How does an antibody grip a surface where greasy and charged side chains sit side by side? The site considered here, on the YokE-like PH domain-containing protein from Sporocytophaga, spreads leucines, valines and a phenylalanine across strands and loops, among lysines and asparagines. Covering the nonpolar groups risks stripping water from their polar neighbours. Every structure and outcome below is computed rather than measured.

The target: MQTIVNINTRFSEIGYQPNLGKIAFNDLAKSLRSDETILNVVEGAISNTLGVAIATDYRVFYVGVNKHHQPVLEQLIYDDIVGIEVTKSMFVSVELIVQTKSKKEIRLKGCDPERAAEMVELINLLIRENS

The starting antibody Fv: VH: EVQLVQSGAEVKKPGASVKVSCKASGYTSTLGDIYWVRQAPGQGLEWIGEIDSEERETNFNEKFKSRATLTVDTSTSTAYLELSSLRSEDTAVYYCARDLFLEYWGQGTLVTVSS VL: DIQMTQSPSSLSASVGDRVTITCKASQNYFLLLAWFQQKPGKAPKGLIYSARNRASGVPSRFSGSGSGTDFTLTISSLQPEDFATYYCQQYDVSSFTFGQGTKVEIK

The predicted pose of the binder on its target:
Amino acid sequence: MQTIVNINTRFSEIGYQPNLGKIAFNDLAKSLRSDETILNVVEGAISNTLGVAIATDYRVFYVGVNKHHQPVLEQLIYDDIVGIEVTKSMFVSVELIVQTKSKKEIRLKGCDPERAAEMVELINLLIRENS
Amino acid sequence: EVQLVQSGAEVKKPGASVKVSCKASGYTSTLGDIYWVRQAPGQGLEWIGEIDSEERETNFNEKFKSRATLTVDTSTSTAYLELSSLRSEDTAVYYCARDLFLEYWGQGTLVTVSS
Amino acid sequence: DIQMTQSPSSLSASVGDRVTITCKASQNYFLLLAWFQQKPGKAPKGLIYSARNRASGVPSRFSGSGSGTDFTLTISSLQPEDFATYYCQQYDVSSFTFGQGTKVEIK
């Protein structure tokens, strides 16, 4: 279990100024293990939820807000991730696409291109280390 | 390529209703979320409301909530805006746009309300 | 609702000039900030999403910056095709709000 102060300190260390998903940061802090380290973040939308994907040394969180102004917290362990890639949407934004063992595809839209590329590299490394 | 094609211009009298269509064409099988925006002559952009094509859940600018109806027909990939009790101030170009980032815009539909 | 105030409402500039347009929000509870370009008789076109990310195909002379309530669109070297009206736009999950627009005229 961590605090909002802990996660904000870590966000500053990785050069991330929080924008999306703040409503769920208290829930995120409570869900983190005391030895769990946030490694990278990518803001974006999954379907109708606005949030931030947060890769740690244990898992990938997605924290955000839905259309009903309710906090969202989802997680995915690296063992369940089959692949990840960065694509452009046909006309506008960069997307991060996660393939899962259940064959469900998760699309994170509206990503910062640099952070999305770094996230792909990081998650590919962590998939190998956790396999 | 995804395109949004809107119905043609309309001329209406005060008190009437208008129904504007917005058809998604191209490869996509889903409408996604459809957002409706208008622009009166010489004025800026004003959001009217949105509809989730799968859940059919709507959200409106309070200004329009009592007069606007948003619907979708998923079999034809078409969204509709109906605006009732028209007034001269409703004269505007009406746009549909798709997805949260407003990535795709229709060409606009001019609605003129005059007596 | 959050109101978005753009400055200036219009400007004239020469080709090659650096142009700066500002957008100020009345509150800081919104989640997304975007910039749109609109030419006469056309639908708006997205330029910048999430405050600083250029949309696909947008020239690198366009950049967005800012946080909190204060945001800026910069055109580093104005080109003749940049004659247009520019709008900022916020989304707070409940509503979209556009700024009143900034008309850029080329001298």
């Amino acid at each position: 279990m961590q605090t909002i102060v802990n996660i904000n300190t870590r966000f500053s260390e990785i050069g991330y100024q929080p924008n999306l998903g703040k409503i769920a940061f208290n829930d995120l802090a409570k869900s983190l293990r005391s030895d769990e380290t946030i490694l990278n973040v990518v803001e974006g939308a999954i379907s109708n939820t606005l949030g931030v994907a947060i890769a740690t040394d244990y898992r990938v969180f997605y924290v955000g807000v839905n259309k009903h102004h309710q906090p969202v917290l989802e997680q995915l362990i690296y063992d369940d991730i089959v692949g990840i890639e960065v694509t452009k949407s046909m006309f506008v934004s960069v997307e991060l696409i996660v393939q899962t063992k259940s064959k469900k595809e998760i699309r994170l839209k509206g990503c910062d291109p640099e952070r999305a590329a770094e996230m792909v590299e990081l998650i590919n490394l962590l998939i190998r280390e956790n396999s | 390529e995804v395109q949004l094609v809107q119905s043609g211009a309309e001329v209406k009298k005060p008190g009437a209703s208008v129904k504007v269509s917005c058809k998604a064409s191209g490869y996509t099988s889903t409408l996604g979320d459809i957002y409706w925006v208008r622009q009166a002559p010489g004025q800026g952009l004003e959001w009217i409301g949105e509809i989730d094509s799968e859940e059919r859940e709507t959200n409106f600018n309070e200004k329009f909530k009592s007069r606007a109806t948003l619907t979708v027909d998923t079999s034809t990939s078409t969204a509709y805006l109906e605006l009732s009790s028209l007034r001269s101030e409703d004269t505007a170009v009406y746009y549909c746009a798709r997805d949260l980032f407003l990535e795709y815009w229709g060409q606009g539909t001019l609605v003129t309300v005059s007596s | 609702d959050i109101q978005m105030t753009q400055s200036p409402s219009s400007l004239s500039a020469s080709v090659g000039d650096r142009v700066t347009i500002t957008c100020k929000a009345s509150q800081n509870y919104f989640l997304l900030l975007a910039w749109f370009q609109q030419k006469p008789g056309k639908a708006p076109k997205g330029l910048i999403y999430s405050a600083r990310n250029r949309a696909s195909g947008v020239p690198s002379r366009f950049s967005g910056s800012g946080s909190g309530t204060d945001f800026t669109l910069t055109i580093s070297s104005l080109q003749p095709e940049d004659f247009a009206t520019y709008y900022c736009q916020q989304y707070d999950v409940s509503s979209f709000t556009f700024g009143q627009g900034t008309k850029v005229e080329i001298k």

Numbering is sequential along each chain. Residues labelled heavy-chain or light-chain belong to the antibody.

## Four positions at the rim

What happens when heavy-chain Glu57 goes to Leu, together with light-chain Asn53 to Ser, Ser56 to Tyr and Ser94 to Gln? Light-chain Asn53 grazes the target from Gly110 to Pro113, Ser56 brushes target Phe91 and Val92, and the other two make no steady contact.

The mutant ranks far lower than the start, which remains the best design so far. It has no reliable pose, and such faint original contacts do not explain the drop.

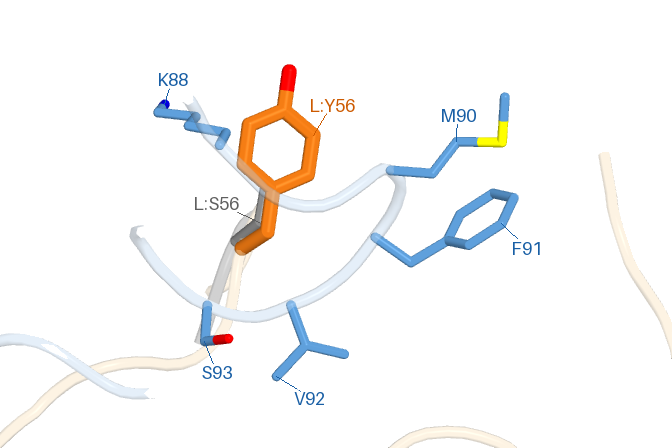
Light-chain Ser56 to Tyr near target Phe91 and Val92, with the old side chain gray, the new one orange and target residues blue. These views use one predicted model apiece and draw its polar contacts as dashes; the description keeps to bonds found in a majority of the models.

## The light-chain tyrosines

Can light-chain Tyr49 go to Leu and Tyr91 to Glu? Tyr49, a framework residue, lies against target Val92, Ser93 and Gly110 and hydrogen bonds to the backbone of Val94 and Cys111. Light-chain Tyr91 rests on target Leu50.

Predicted binding is much weaker, so both mutations are dropped. No dependable pose emerges. Leucine cannot make tyrosine's hydrogen bonds, and glutamate may sit poorly beside a leucine, but either could be responsible.

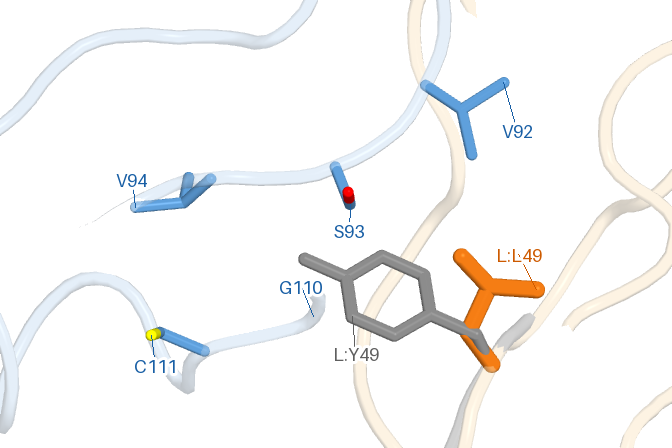
Light-chain Tyr49 to Leu beside target Val92, Ser93, Val94, Gly110 and Cys111.

## The middle of CDR-H3

What about heavy-chain Asp99 to Gly and Leu100 to Phe? Asp99 has no steady partner, and Leu100 only skims target Ala45.

This pair is expected to help, and it becomes the best design so far. The pose shifts: heavy-chain Phe100 settles on target Ala45, Lys109 and Gly110, while Gly99 grazes target Phe91. Heavy-chain Val2 and Arg98 reach target Met90 and Phe91, respectively, and heavy-chain Asp52 forms a salt bridge with target Lys109. Heavy-chain Glu103 loses its hydrogen bond to target Ser93. Alanine and glycine leave room for a flat ring, and the new glycine may let the loop adjust, though the two effects cannot be separated.

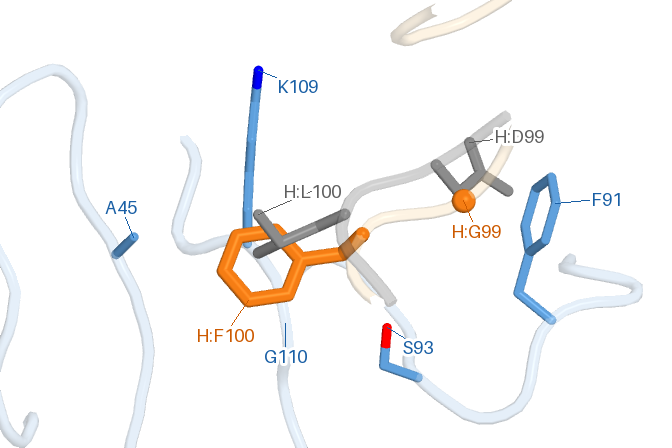
Heavy-chain Leu100 to Phe and Asp99 to Gly near target Ala45, Phe91, Lys109 and Gly110.

## Alanine and serine

How does the interface respond to heavy-chain Phe101 to Ala and light-chain Leu32 to Ser? The phenylalanine covers target Val92, Ser93 and Gly110, and the leucine meets target Leu20.

The result ranks far lower and is set aside. Neither small replacement holds a steady contact, and light-chain Val93 slips off target Asn66. Uncovering two largely nonpolar patches is the likely cost.

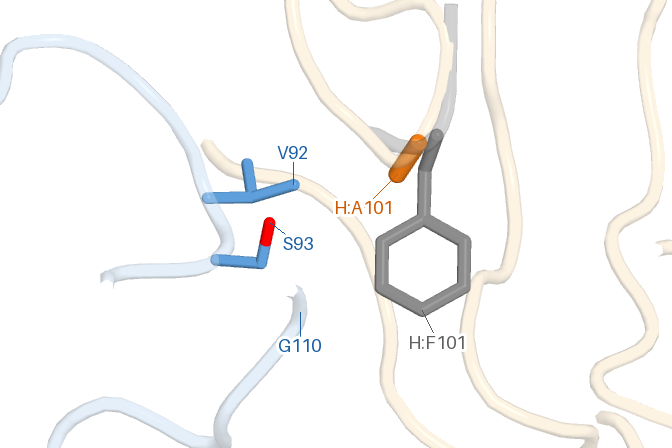
Heavy-chain Phe101 to Ala beside target Val92, Ser93 and Gly110.

## A run of leucines

Suppose heavy-chain Gly99, Phe100 and Phe101 all go to Leu, and heavy-chain Asp52 to Glu? Gly99 brushes target Phe91, the two rings span target Ala45, Val92, Ser93, Lys109 and Gly110, and Asp52 pairs with Lys109.

These mutations are expected to hurt badly, and none is kept. The complex has no trustworthy pose. Branched leucines may fit this surface less well than flat rings, although the other changes could contribute.

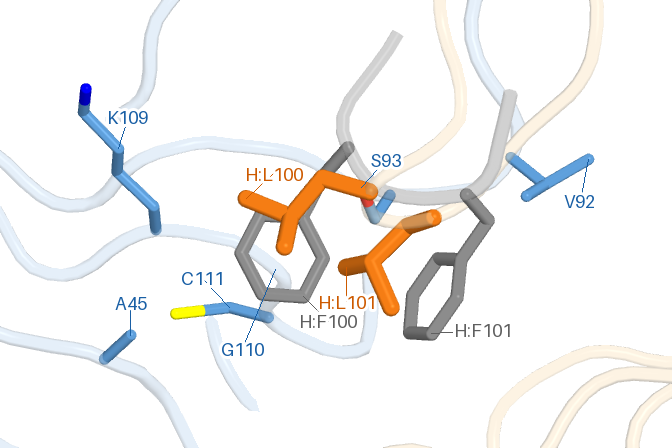
Heavy-chain Phe100 to Leu and Phe101 to Leu near target Ala45, Val92, Ser93, Lys109 and Gly110.

## Polar residues in CDR-H3

What follows from heavy-chain Phe101 to Ser and Tyr104 to Asp? Phe101 still lies across target Val92, Ser93 and Gly110. Tyr104 leans on target Met90 and Phe91 and hydrogen bonds to the Met90 backbone.

The mutant is predicted to bind more weakly and goes no further. The serine just reaches target Val92 and Ser93, and the aspartate finds no steady partner. Heavy-chain Arg98 leaves target Phe91, while heavy-chain Glu103 trades a hydrogen bond to the target's Val92 backbone for one to Ser93. Small polar groups probably cannot replace the rings' packing on this greasy loop.

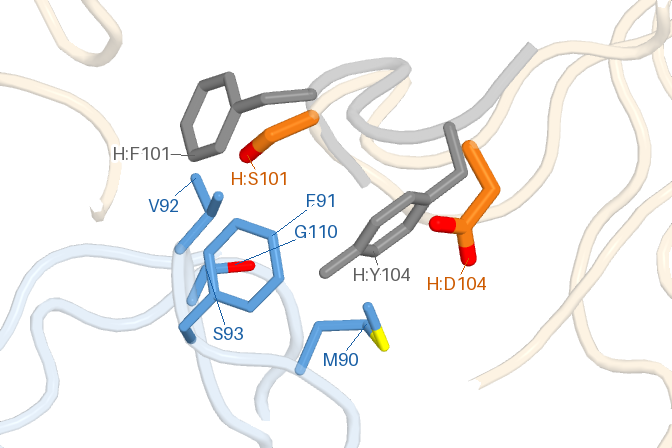
Heavy-chain Phe101 to Ser and Tyr104 to Asp beside target Met90, Phe91, Val92 and Ser93.

## Position 52 on both chains

What do heavy-chain Asp52 to Leu and light-chain Arg52 to Lys do? The aspartate makes the salt bridge to target Lys109. The arginine rests on target Gln17 and hydrogen bonds to Asn19.

Together they rank higher, and both are carried forward. Oddly, the new leucine only grazes target Lys109, and the new lysine hardly reaches Gln17. However, heavy-chain Glu55 takes over the salt bridge, and heavy-chain Glu54 settles against target Arg107, albeit near the like charge of target Glu105. The gain may come from this rearrangement of CDR-H2.

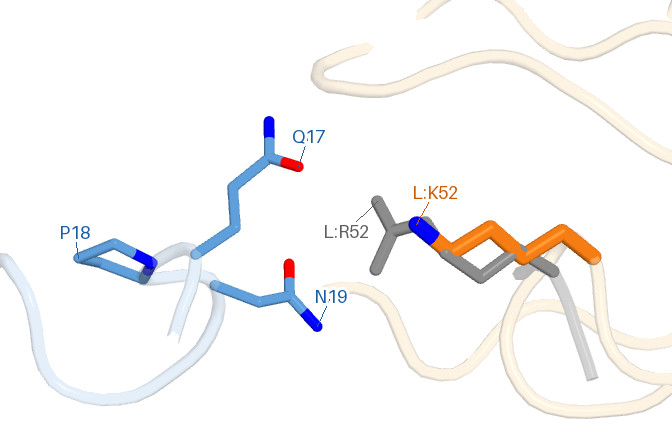
Light-chain Arg52 to Lys beside target Gln17, Pro18 and Asn19.

## Tyrosines in CDR-L1

Does it matter if light-chain Phe30 and Leu31 both go to Tyr? Phe30 brushes target Leu50, and Leu31 skims target Asn19 and Leu20.

The ranking is essentially unchanged, so the best design so far stands. Light-chain Tyr30 now lies on target Ile23 and Val65, while Tyr31 stays in faint contact with target Asn19, Leu20 and Leu50. The contacts do not show why the added packing brings no gain.

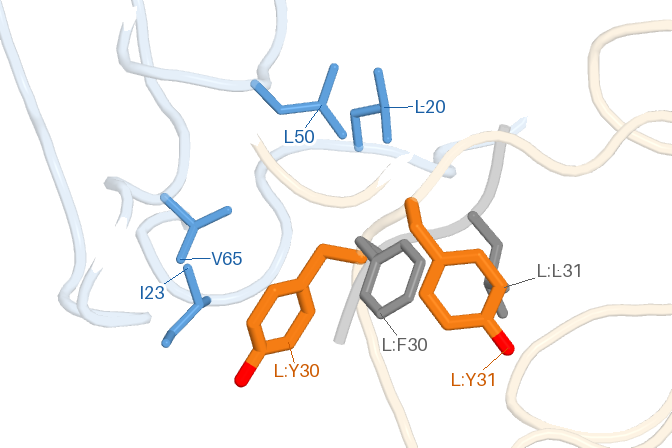
Light-chain Phe30 to Tyr and Leu31 to Tyr near target Leu20, Ile23, Leu50 and Val65.

## Serine and isoleucine

How do heavy-chain Phe100 to Ser and light-chain Leu32 to Ile fare? The ring sits on target Ala45, Lys109 and Gly110, and the leucine on target Leu20 and Leu50.

Much weaker binding is predicted, and the pair is discarded. No convincing pose is found. Losing the ring is a plausible cause, but isoleucine branches closer to the backbone than leucine and may also fit poorly.

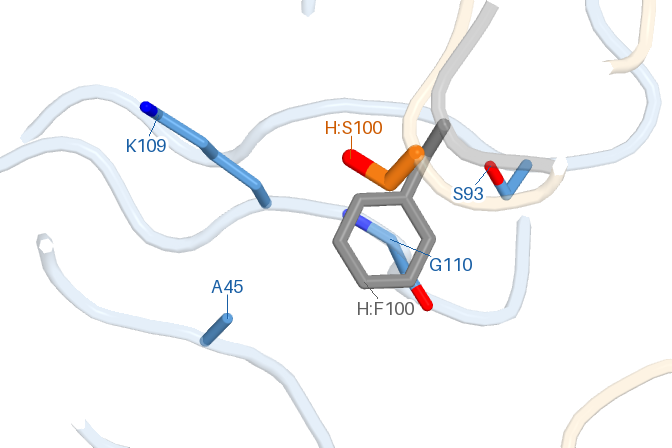
Heavy-chain Phe100 to Ser near target Ala45, Lys109 and Gly110.

## Changes across three loops

What comes of heavy-chain Phe101 to Trp with light-chain Leu31 to Tyr, Tyr91 to Lys and Ser94 to Ala? Heavy-chain Phe101 presses on target Val92 and Ser93. On the light chain, Leu31 skims target Asn19 and Leu20, Tyr91 rests on target Leu50, and Ser94 brushes target Asn48.

This mutant is predicted to bind more tightly and becomes the best design so far. Heavy-chain Trp101 keeps a ring on target Val92. Light-chain Tyr31 lies against target Asn19 with a backbone hydrogen bond, light-chain Ala94 meets target Lys67, and light-chain Lys91 only grazes target Leu50.

Elsewhere, light-chain Phe30 gains target Asn19 and Leu20, heavy-chain Glu57 forms a salt bridge with target Lys67, and heavy-chain Asp33 no longer sits close to the like-charged target Glu95. The benefit may be spread over several contacts, and no single mutation can take the credit.

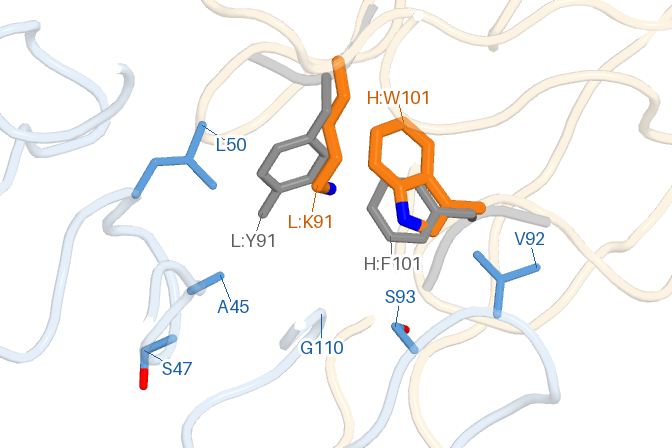
Heavy-chain Phe101 to Trp and light-chain Tyr91 to Lys near target Leu50, Val92 and Ser93.

## Charges in the second loops

What is the effect of heavy-chain Glu54 to His and light-chain Asn53 to Lys? Glu54 leans on target Arg107, and Asn53 now has no steady contact.

The mutant ranks about level and is not adopted. The histidine stays on target Arg107, and the lysine forms a salt bridge with target Asp112. But heavy-chain Glu57 and Asn59 lose their bonds to target Lys67, and light-chain Phe30 leaves target Leu20. Gains and losses may simply cancel.

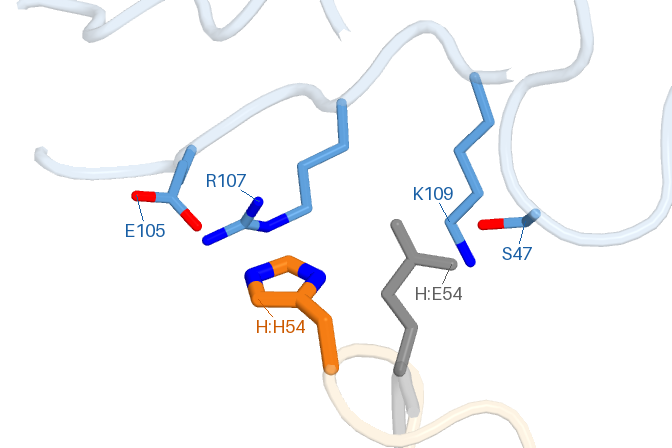
Heavy-chain Glu54 to His near target Glu105, Arg107 and Lys109.

## Arginine and asparagine

Where do heavy-chain Tyr104 to Arg and light-chain Asp92 to Asn lead? The tyrosine covers target Met90 and Phe91, and the aspartate hydrogen bonds to target His69.

They lead to a lower rank, and neither is retained. The arginine touches target Phe91 and hydrogen bonds to the Met90 backbone, but no longer packs against that methionine. The asparagine only brushes target Leu50 and His69. Light-chain Tyr29 picks up a hydrogen bond to that histidine, while light-chain Phe30 loses its packing on target Asn19, and Tyr31 its backbone bond there. The new hydrogen bonds apparently fail to repay these losses.

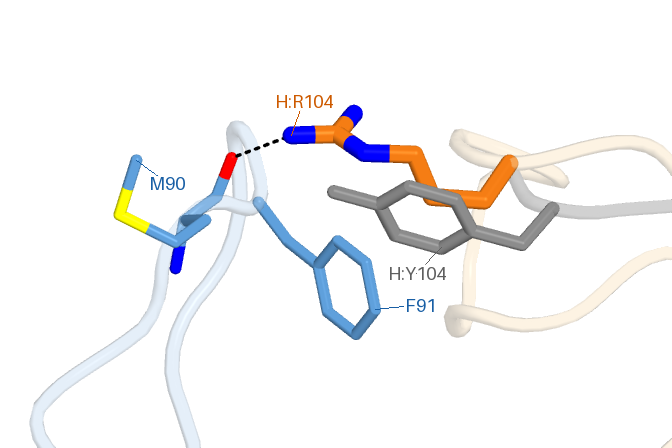
Heavy-chain Tyr104 to Arg beside target Met90 and Phe91.

## The base of CDR-H3

What if heavy-chain Arg98 goes to Phe and Glu103 to His? Arg98 now makes no steady target contact, and Glu103 just skims target Val92 and Ser93.

The pair is expected to hurt and is left behind. Neither new side chain engages the target, yet heavy-chain Glu54 loses target Arg107 and light-chain Phe30 loses target Asn19. The effect looks indirect, perhaps through the shape of the loop.

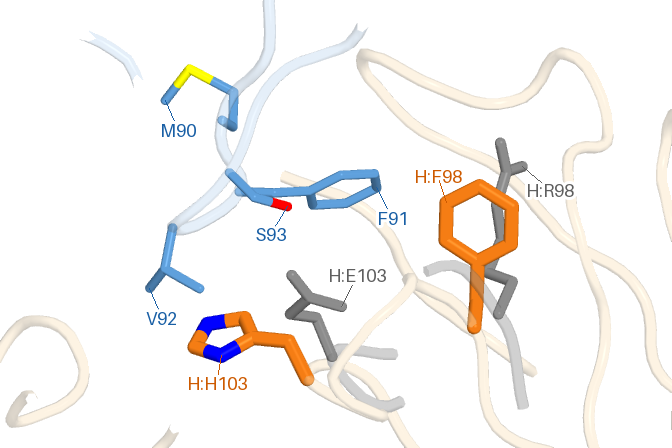
Heavy-chain Glu103 to His and Arg98 to Phe near target Met90, Phe91, Val92 and Ser93.

## Proline and phenylalanine

How about light-chain Leu32 to Pro and Val93 to Phe? Leu32 sits on target Leu20 and Leu50. Val93 nestles between two stretches of the target, Asn48 to Leu50 and Val65 to Lys67.

Modelled binding is far weaker, and the best design so far stays in place. Proline keeps both leucine contacts, but phenylalanine holds only the first stretch. Light-chain Tyr31 moves from target Asn19 to Leu50 and His69, and heavy-chain Asn59 loses its hydrogen bond to target Lys67. The ring may be too bulky for valine's niche, and proline may distort CDR-L1.

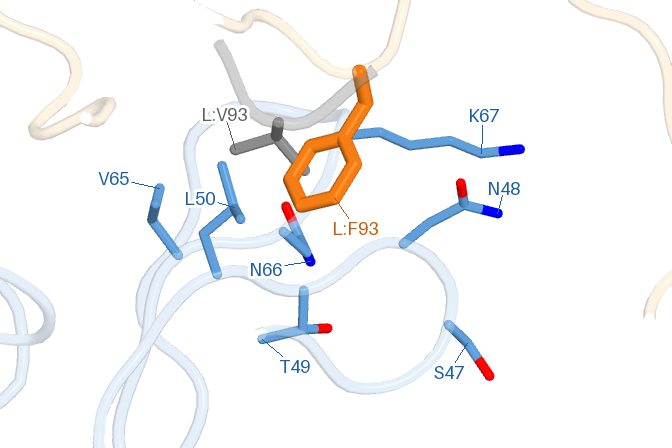
Light-chain Val93 to Phe among target Asn48, Thr49, Leu50, Val65, Asn66 and Lys67.

## The resulting design

The overall best carries heavy-chain Leu52, Gly99, Phe100 and Trp101 with light-chain Tyr31, Lys52, Lys91 and Ala94. It ranks far higher than the start, and its interface is predicted with confidence.

Its sequence: VH: EVQLVQSGAEVKKPGASVKVSCKASGYTSTLGDIYWVRQAPGQGLEWIGEILSEERETNFNEKFKSRATLTVDTSTSTAYLELSSLRSEDTAVYYCARGFWLEYWGQGTLVTVSS VL: DIQMTQSPSSLSASVGDRVTITCKASQNYFYLLAWFQQKPGKAPKGLIYSAKNRASGVPSRFSGSGSGTDFTLTISSLQPEDFATYYCQQKDVASFTFGQGTKVEIK

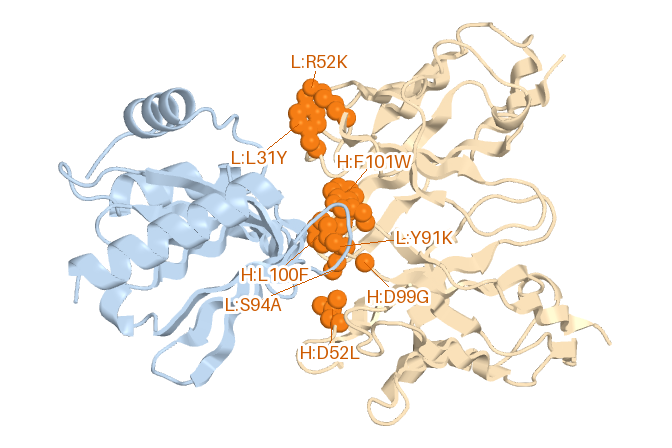
The final complex, with the target pale blue, the binder pale orange and side chains that differ from the start as orange spheres.

## What this target wants

The predictions favor aromatic rings in CDR-H3: heavy-chain Phe100 over target Lys109 and Gly110, Trp101 on target Val92, and Tyr104 on target Met90 and Phe91. Light-chain Tyr49 also covers target Val92. They favor compact nonpolar side chains on the light chain, with Leu32 against target Leu20 and Leu50, and Val93 tucked between target Leu50 and Val65.

Around this core, the favored design offers heavy-chain Asp33 to target Lys109, heavy-chain Glu57 and Asn59 to target Asn48 and Lys67, and light-chain Asp92 to target His69. Light-chain Phe30 and Tyr31 rest on target Asn19.

The predictions argue against replacing the CDR-H3 rings with small, aliphatic or charged residues, altering light-chain Leu32 or Tyr49, enlarging light-chain Val93, or assuming that a residue with little contact is free to change. Since the mutations always came in groups, each of these preferences is an inference.